The target is the ATP synthase epsilon chain from Hyphomicrobiales: MATVPLELVAPERLLFSGDVASVILPSVAGEMQVMPGHAPVIAVLEPGIITIDSGAGSSQRLFVRGGLAEIRPDNISILADYAVPVAELSPEVLDVEITSVETLVASATSDAGRMAASTRLMRLTELRMQVLR

The starting binder is a nanobody: QVQLVETGGGLVQAGGSLRLSCAASGSISSIRGMGWFRQAPGKEREFVATILFISGNTYYADSVKGRFTISRDNGKNMVYLQMHSLKPEDTAIYYCAAGRVVTENFEENVDYWGQGTQVTVSS

Co-folded model of the target and the binder:
Amino acid sequence: MATVPLELVAPERLLFSGDVASVILPSVAGEMQVMPGHAPVIAVLEPGIITIDSGAGSSQRLFVRGGLAEIRPDNISILADYAVPVAELSPEVLDVEITSVETLVASATSDAGRMAASTRLMRLTELRMQVLR
Amino acid sequence: QVQLVETGGGLVQAGGSLRLSCAASGSISSIRGMGWFRQAPGKEREFVATILFISGNTYYADSVKGRFTISRDNGKNMVYLQMHSLKPEDTAIYYCAAGRVVTENFEENVDYWGQGTQVTVSS
Repeated sequence: MATVPLELVAPERLLFSGDVASVILPSVAGEMQVMPGHAPVIAVLEPGIITIDSGAGSSQRLFVRGGLAEIRPDNISILADYAVPVAELSPEVLDVEITSVETLVASATSDAGRMAASTRLMRLTELRMQVLR
Repeated sequence: QVQLVETGGGLVQAGGSLRLSCAASGSISSIRGMGWFRQAPGKEREFVATILFISGNTYYADSVKGRFTISRDNGKNMVYLQMHSLKPEDTAIYYCAAGRVVTENFEENVDYWGQGTQVTVSS
């Protein structure tokens, strides 16, 4: 199985460094799967789950609040604004995020802004239900 | 197979400095981070510092922040721990560690350990 090095860090936190077969990112342009040899791109991340598949039967799921992914054919670098393993994620953290986005929906001044915030809210609500499972 | 060899340990007076070195050899292309752990007599081994190979990012235990610096020699598989303002409580066996996967629980993911080098800080 082909692999590519991935580093995922947040301020003062190392979340993951190692070779991966794929990573799934919650990009603002839509969910994207990155595999070895992927064309260069910079992706802006929205709140959601990063799924790391190491290719050795190991998979990790990390919640990110947002951040930036620099994707190159031979390595992937992710700097998250805030990130935790899903196993450490609490309902309280997600409720704070949900409340913040609800405020954005309520205060939106354009149809595009309201639609974007509503989409984020839907994704966080779905995640909130997944964390409870 | 990866071999890790530490050098640079020794006796130093409190307030002094030491530089530890760790040379990695063997099948090193899959190593994604290296770091240092230490174990004082009668205590559990504890994390000291790590450096990530792709970014060069570094992470430190709270007890050593501002006093210790981990670094890596580009083009060589050498990792260094520069220790300043040493205290008697820094006395321990210092172990070099390497991992193919590095996370916050690095000790659980260490694939290769060095044999250790003694650091003794006298008061």

The site lies mainly on target strands, spanning P5 to E7 and R13 to D19, with E12 in a loop and N75 nearby. The binder's CDR3 makes backbone hydrogen bonds with target L14 and S17, CDR2 gathers around target E7, and R32 in CDR1 forms a salt bridge with target D19. Numbering is sequential along each chain and follows no antibody scheme. All structures and outcomes here are computed, not measured.

## Round 1: Y59R

Y59R, in CDR2, is predicted to weaken binding. The tyrosine rests against target E12, R13 and L14. Arginine might be repelled by target R13, but the variant cannot be placed reliably, so the cause is uncertain.

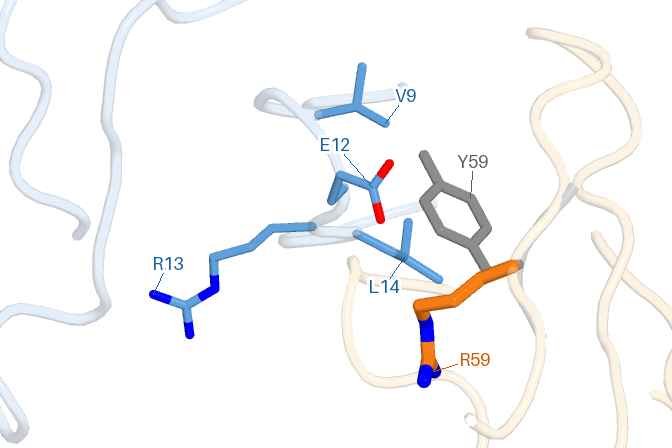
Y59R laid onto the earlier pose near target E12, R13 and L14, with the old side chain gray, the new one orange and target residues blue. Dashes in these pictures mark polar contacts in a single prediction; a bond that most other predictions lack is treated as absent in the text.

## Round 2: T103I and E104D

Together, T103I and E104D in CDR3 lower predicted affinity. Binder T103 only grazes target L14, L15 and F16, while E104 forms a salt bridge with target R13 and a backbone hydrogen bond with target L14. The variant's pose is uncertain, and neither change can be blamed alone.

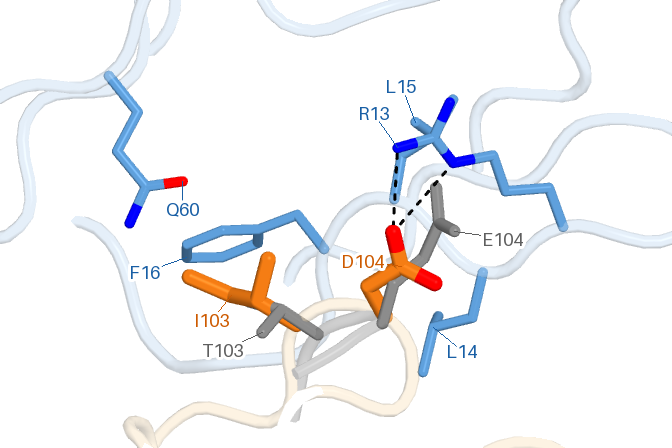
T103I and E104D beside target R13, L14, L15 and F16.

## Round 3: L52I

Predicted affinity is lower with L52I in CDR2. Leucine lies against target E7, L14 and S17. Isoleucine is equally bulky but branches closer to the backbone, which may fit poorly, though no dependable pose confirms this. The starting design remains the best design so far.

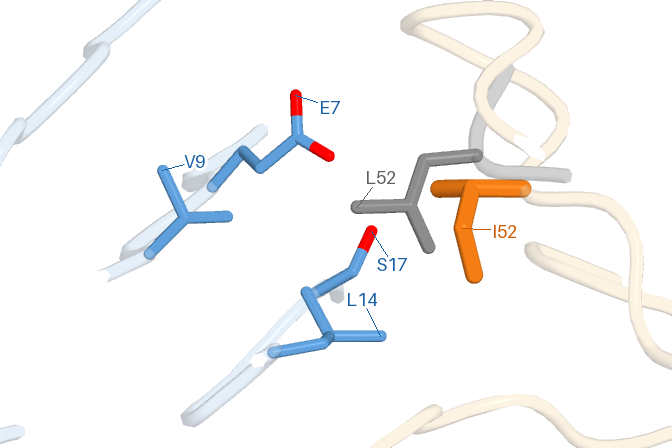
L52I near target E7, L14 and S17.

## Round 4: L52S and N57H

L52S and N57H, both in CDR2, are predicted to strengthen binding greatly. Serine replaces leucine's packing with hydrogen bonds to target E7 and S17. Position 57 stays peripheral, brushing target V9 before and E7 after.

Nearby contacts shift too. Binder I54 moves from target E7 onto S17 and G18, and both it and binder S55 lose backbone hydrogen bonds to target E7. This round cannot separate the two changes, and both are carried forward.

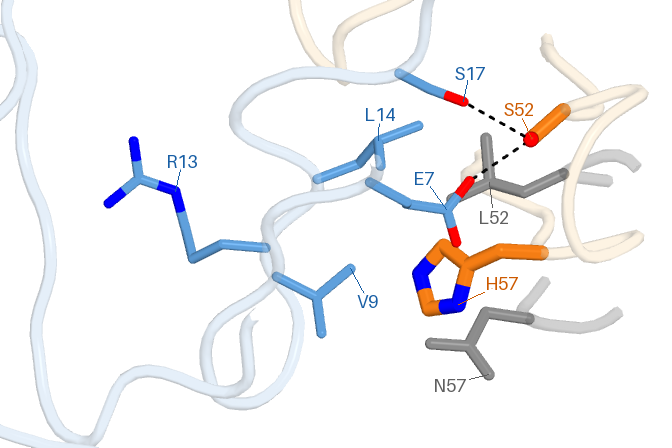
L52S and N57H with target E7, V9, L14 and S17.

## Round 5: E104D

On its own, E104D raises predicted affinity and is kept. Aspartate preserves the salt bridge to target R13, the hydrogen bonds to target L14 and the packing against both. The shorter side chain may hold these contacts with less loss of flexibility. This casts suspicion on T103I in round 2, although CDR2 differs between the two designs.

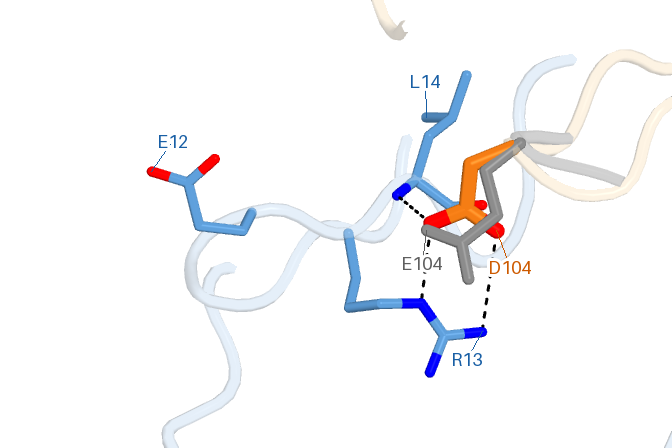
E104D beside target E12, R13 and L14.

## Round 6: I28T and S52L

Combining I28T in CDR1 with S52L makes predicted affinity much lower. Position 28 has no lasting target contact in either form. Leucine packs against target E7 and L14 in place of serine's hydrogen bonds, while binder I54 leaves target S17 and G18. The contacts point toward position 52, but the pairing prevents a firm conclusion.

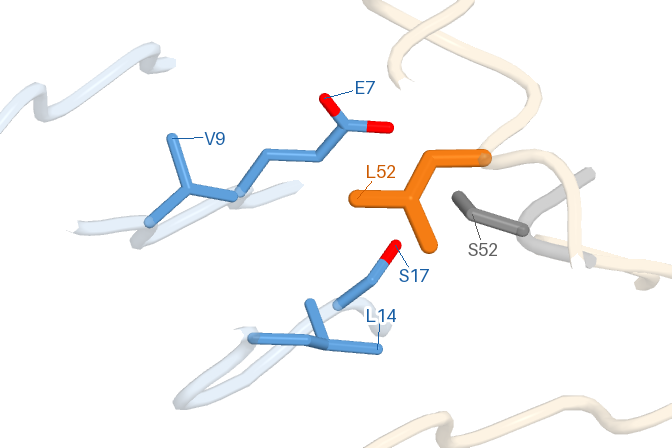
S52L among target E7, V9, L14 and S17.

## Round 7: I54R

I54R is predicted to weaken binding. Isoleucine covers target P5, S17 and G18, whereas arginine lies against target E7 and hydrogen bonds to target N75, S77 and the backbone of I76. The new polar contacts apparently fail to repay the lost nonpolar packing.

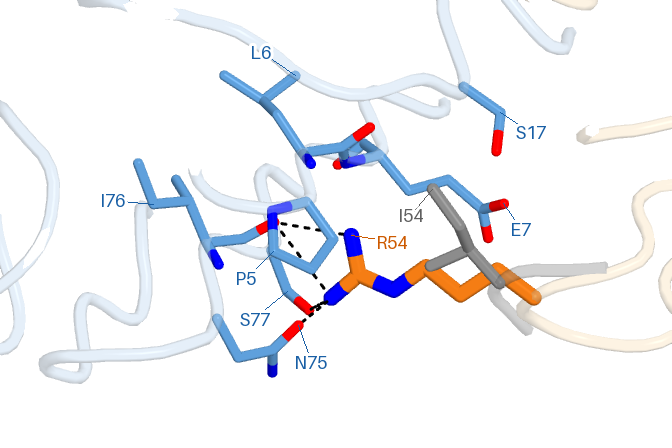
I54R with target P5, E7, S17, N75, I76 and S77.

## Round 8: S52L

S52L alone sharply lowers predicted affinity. Serine's hydrogen bonds disappear, binder I54 again loses target S17 and G18, and binder R32 stops packing against target D19. With H57 still present, this isolates position 52 as important. A bulky residue here seems to keep its neighbors from settling onto the target.

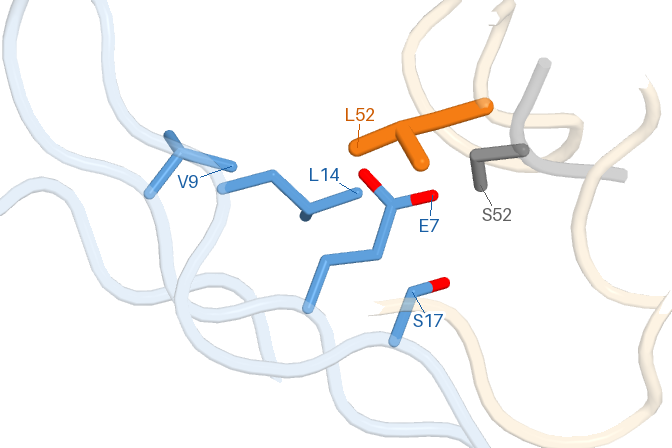
S52L near target E7, L14 and S17.

## Round 9: I28T

I28T alone leaves predicted affinity about the same and is not adopted. Neither residue makes steady contact with the target, consistent with S52L causing the loss in round 6.

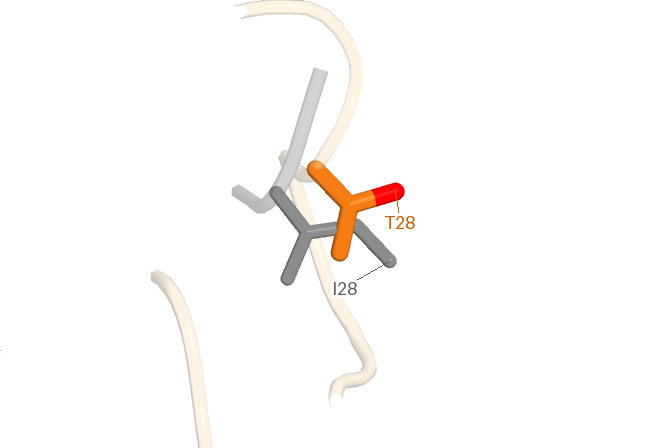
I28T, with no target residue close enough to draw.

## Round 10: T103E

With T103E, predicted affinity is far lower. In the best design so far, threonine sits against target L15. A charge beside that hydrophobic side chain may be costly, or the position may simply disfavor larger residues. Without a reliable pose for the variant, both ideas remain tentative.

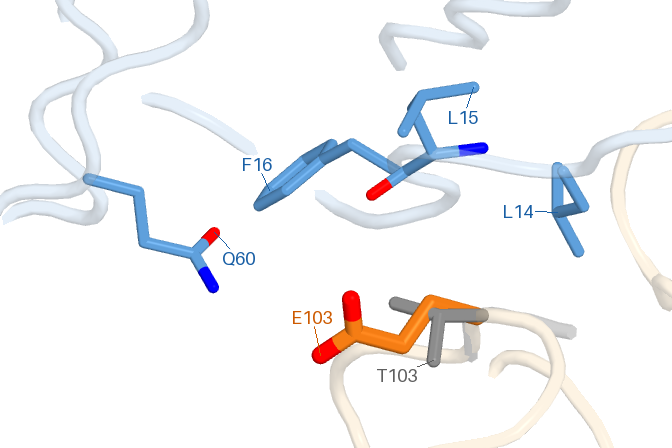
T103E beside target L14, L15 and F16.

## Round 11: S55Y

S55Y lowers predicted affinity. Serine hydrogen bonds to target E7, while tyrosine packs against target E7 and S77. Binder H57 gains a hydrogen bond to target E7, but binder S52 loses its bond to target S17. The large ring may disturb the close fit of CDR2.

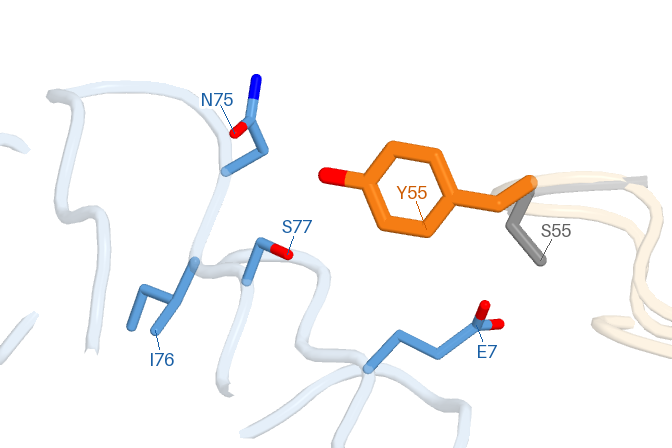
S55Y with target E7, N75 and S77.

## Round 12: S52L and E107D

Pairing S52L with E107D in CDR3 is predicted to weaken binding greatly. Neither acid at position 107 engages the target steadily. Leucine rests on target E7, L14 and S17, and binder I54 once more loses target S17 and G18. The resemblance to round 8 suggests that leucine is enough to explain the loss.

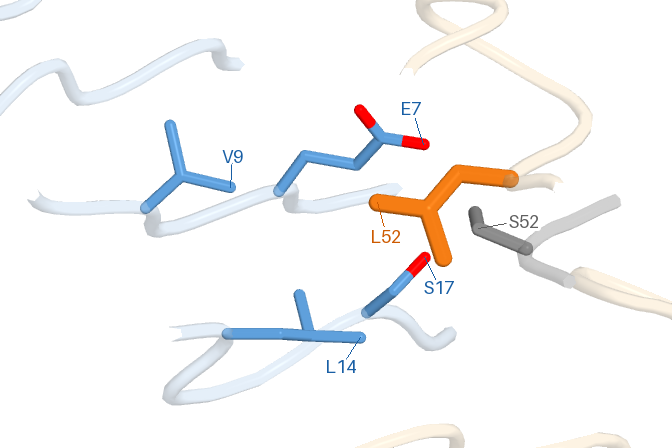
S52L beside target E7, V9, L14 and S17.

## Round 13: I54T

Predicted affinity falls steeply with I54T. Threonine makes a hydrogen bond to target S17 but gives up isoleucine's packing on target P5, S17 and G18. As with arginine, a polar contact appears to be a poor substitute for hydrophobic coverage of this patch.

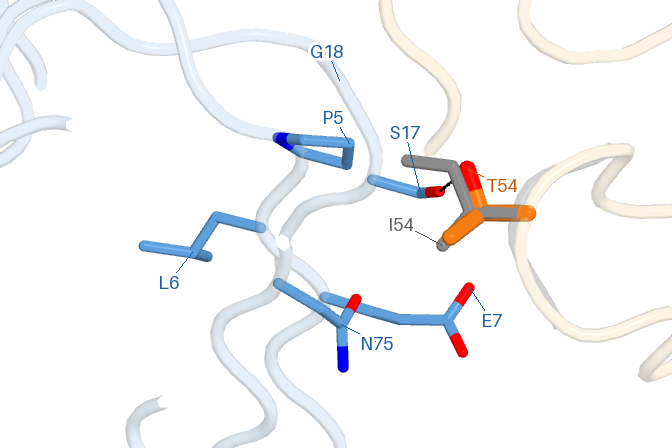
I54T near target P5, S17 and G18.

## Round 14: S52A

S52A leaves predicted affinity essentially unchanged, so serine stays. Alanine only skims target E7, L14 and S17, and binder I54 loses its packing on target S17. Because alanine cannot make serine's side-chain hydrogen bonds, their loss evidently costs little. Small size is the likelier reason that both residues outperform leucine.

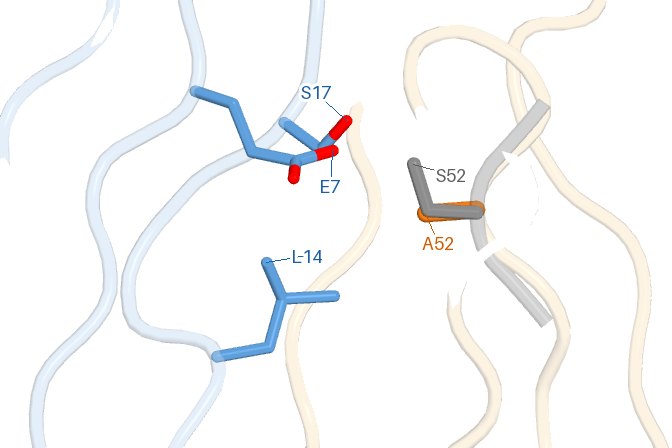
S52A with target E7, L14 and S17.

## Round 15: G99Y

G99Y, in CDR3, is predicted to strengthen binding and is kept. Neither glycine nor tyrosine contacts the target steadily, so the contacts do not explain the gain. Replacing a flexible glycine might stabilize the loop, but that is conjecture.

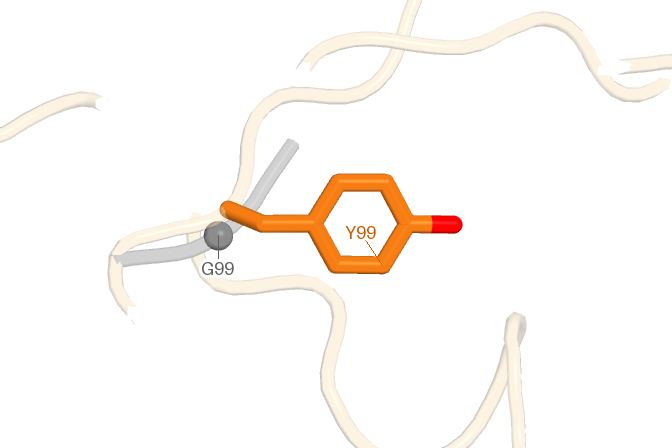
G99Y, with no target residue near enough to show.

## The final design and what the predictions favor

The best design overall carries L52S, N57H, G99Y and E104D: QVQLVETGGGLVQAGGSLRLSCAASGSISSIRGMGWFRQAPGKEREFVATISFISGHTYYADSVKGRFTISRDNGKNMVYLQMHSLKPEDTAIYYCAAYRVVTDNFEENVDYWGQGTQVTVSS

Its predicted affinity is far higher than that of the starting design, and its interface is modelled with confidence.

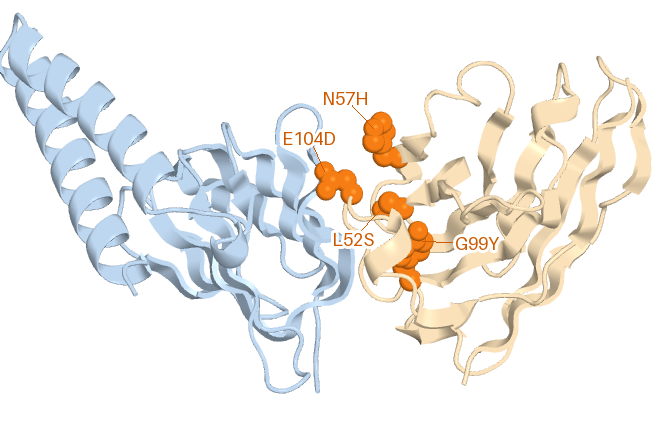
The final complex, with the target pale blue, the binder pale orange and side chains that differ from the start as orange spheres.

In CDR2, the predictions favor a small residue at 52, either serine or alanine, alongside a hydrophobic I54 that covers target P5, S17 and G18. They also favor keeping S55, which hydrogen bonds to target E7, and Y59, which rests on target L14. H57 is never tested alone, so its contribution is unknown.

In CDR3, they favor threonine at 103 against target L15, the short acid D104 paired with target R13, and tyrosine over glycine at 99. Unchanged residues complete the modelled interface: V101 meets target F16, V102 pairs its backbone with target S17, and R32 in CDR1 forms a salt bridge with target D19.

The predictions argue against bulk at 52 or 55, polar replacements at 54, arginine at 59 and glutamate at 103. On this surface, close fit appears to matter more than added hydrogen bonds.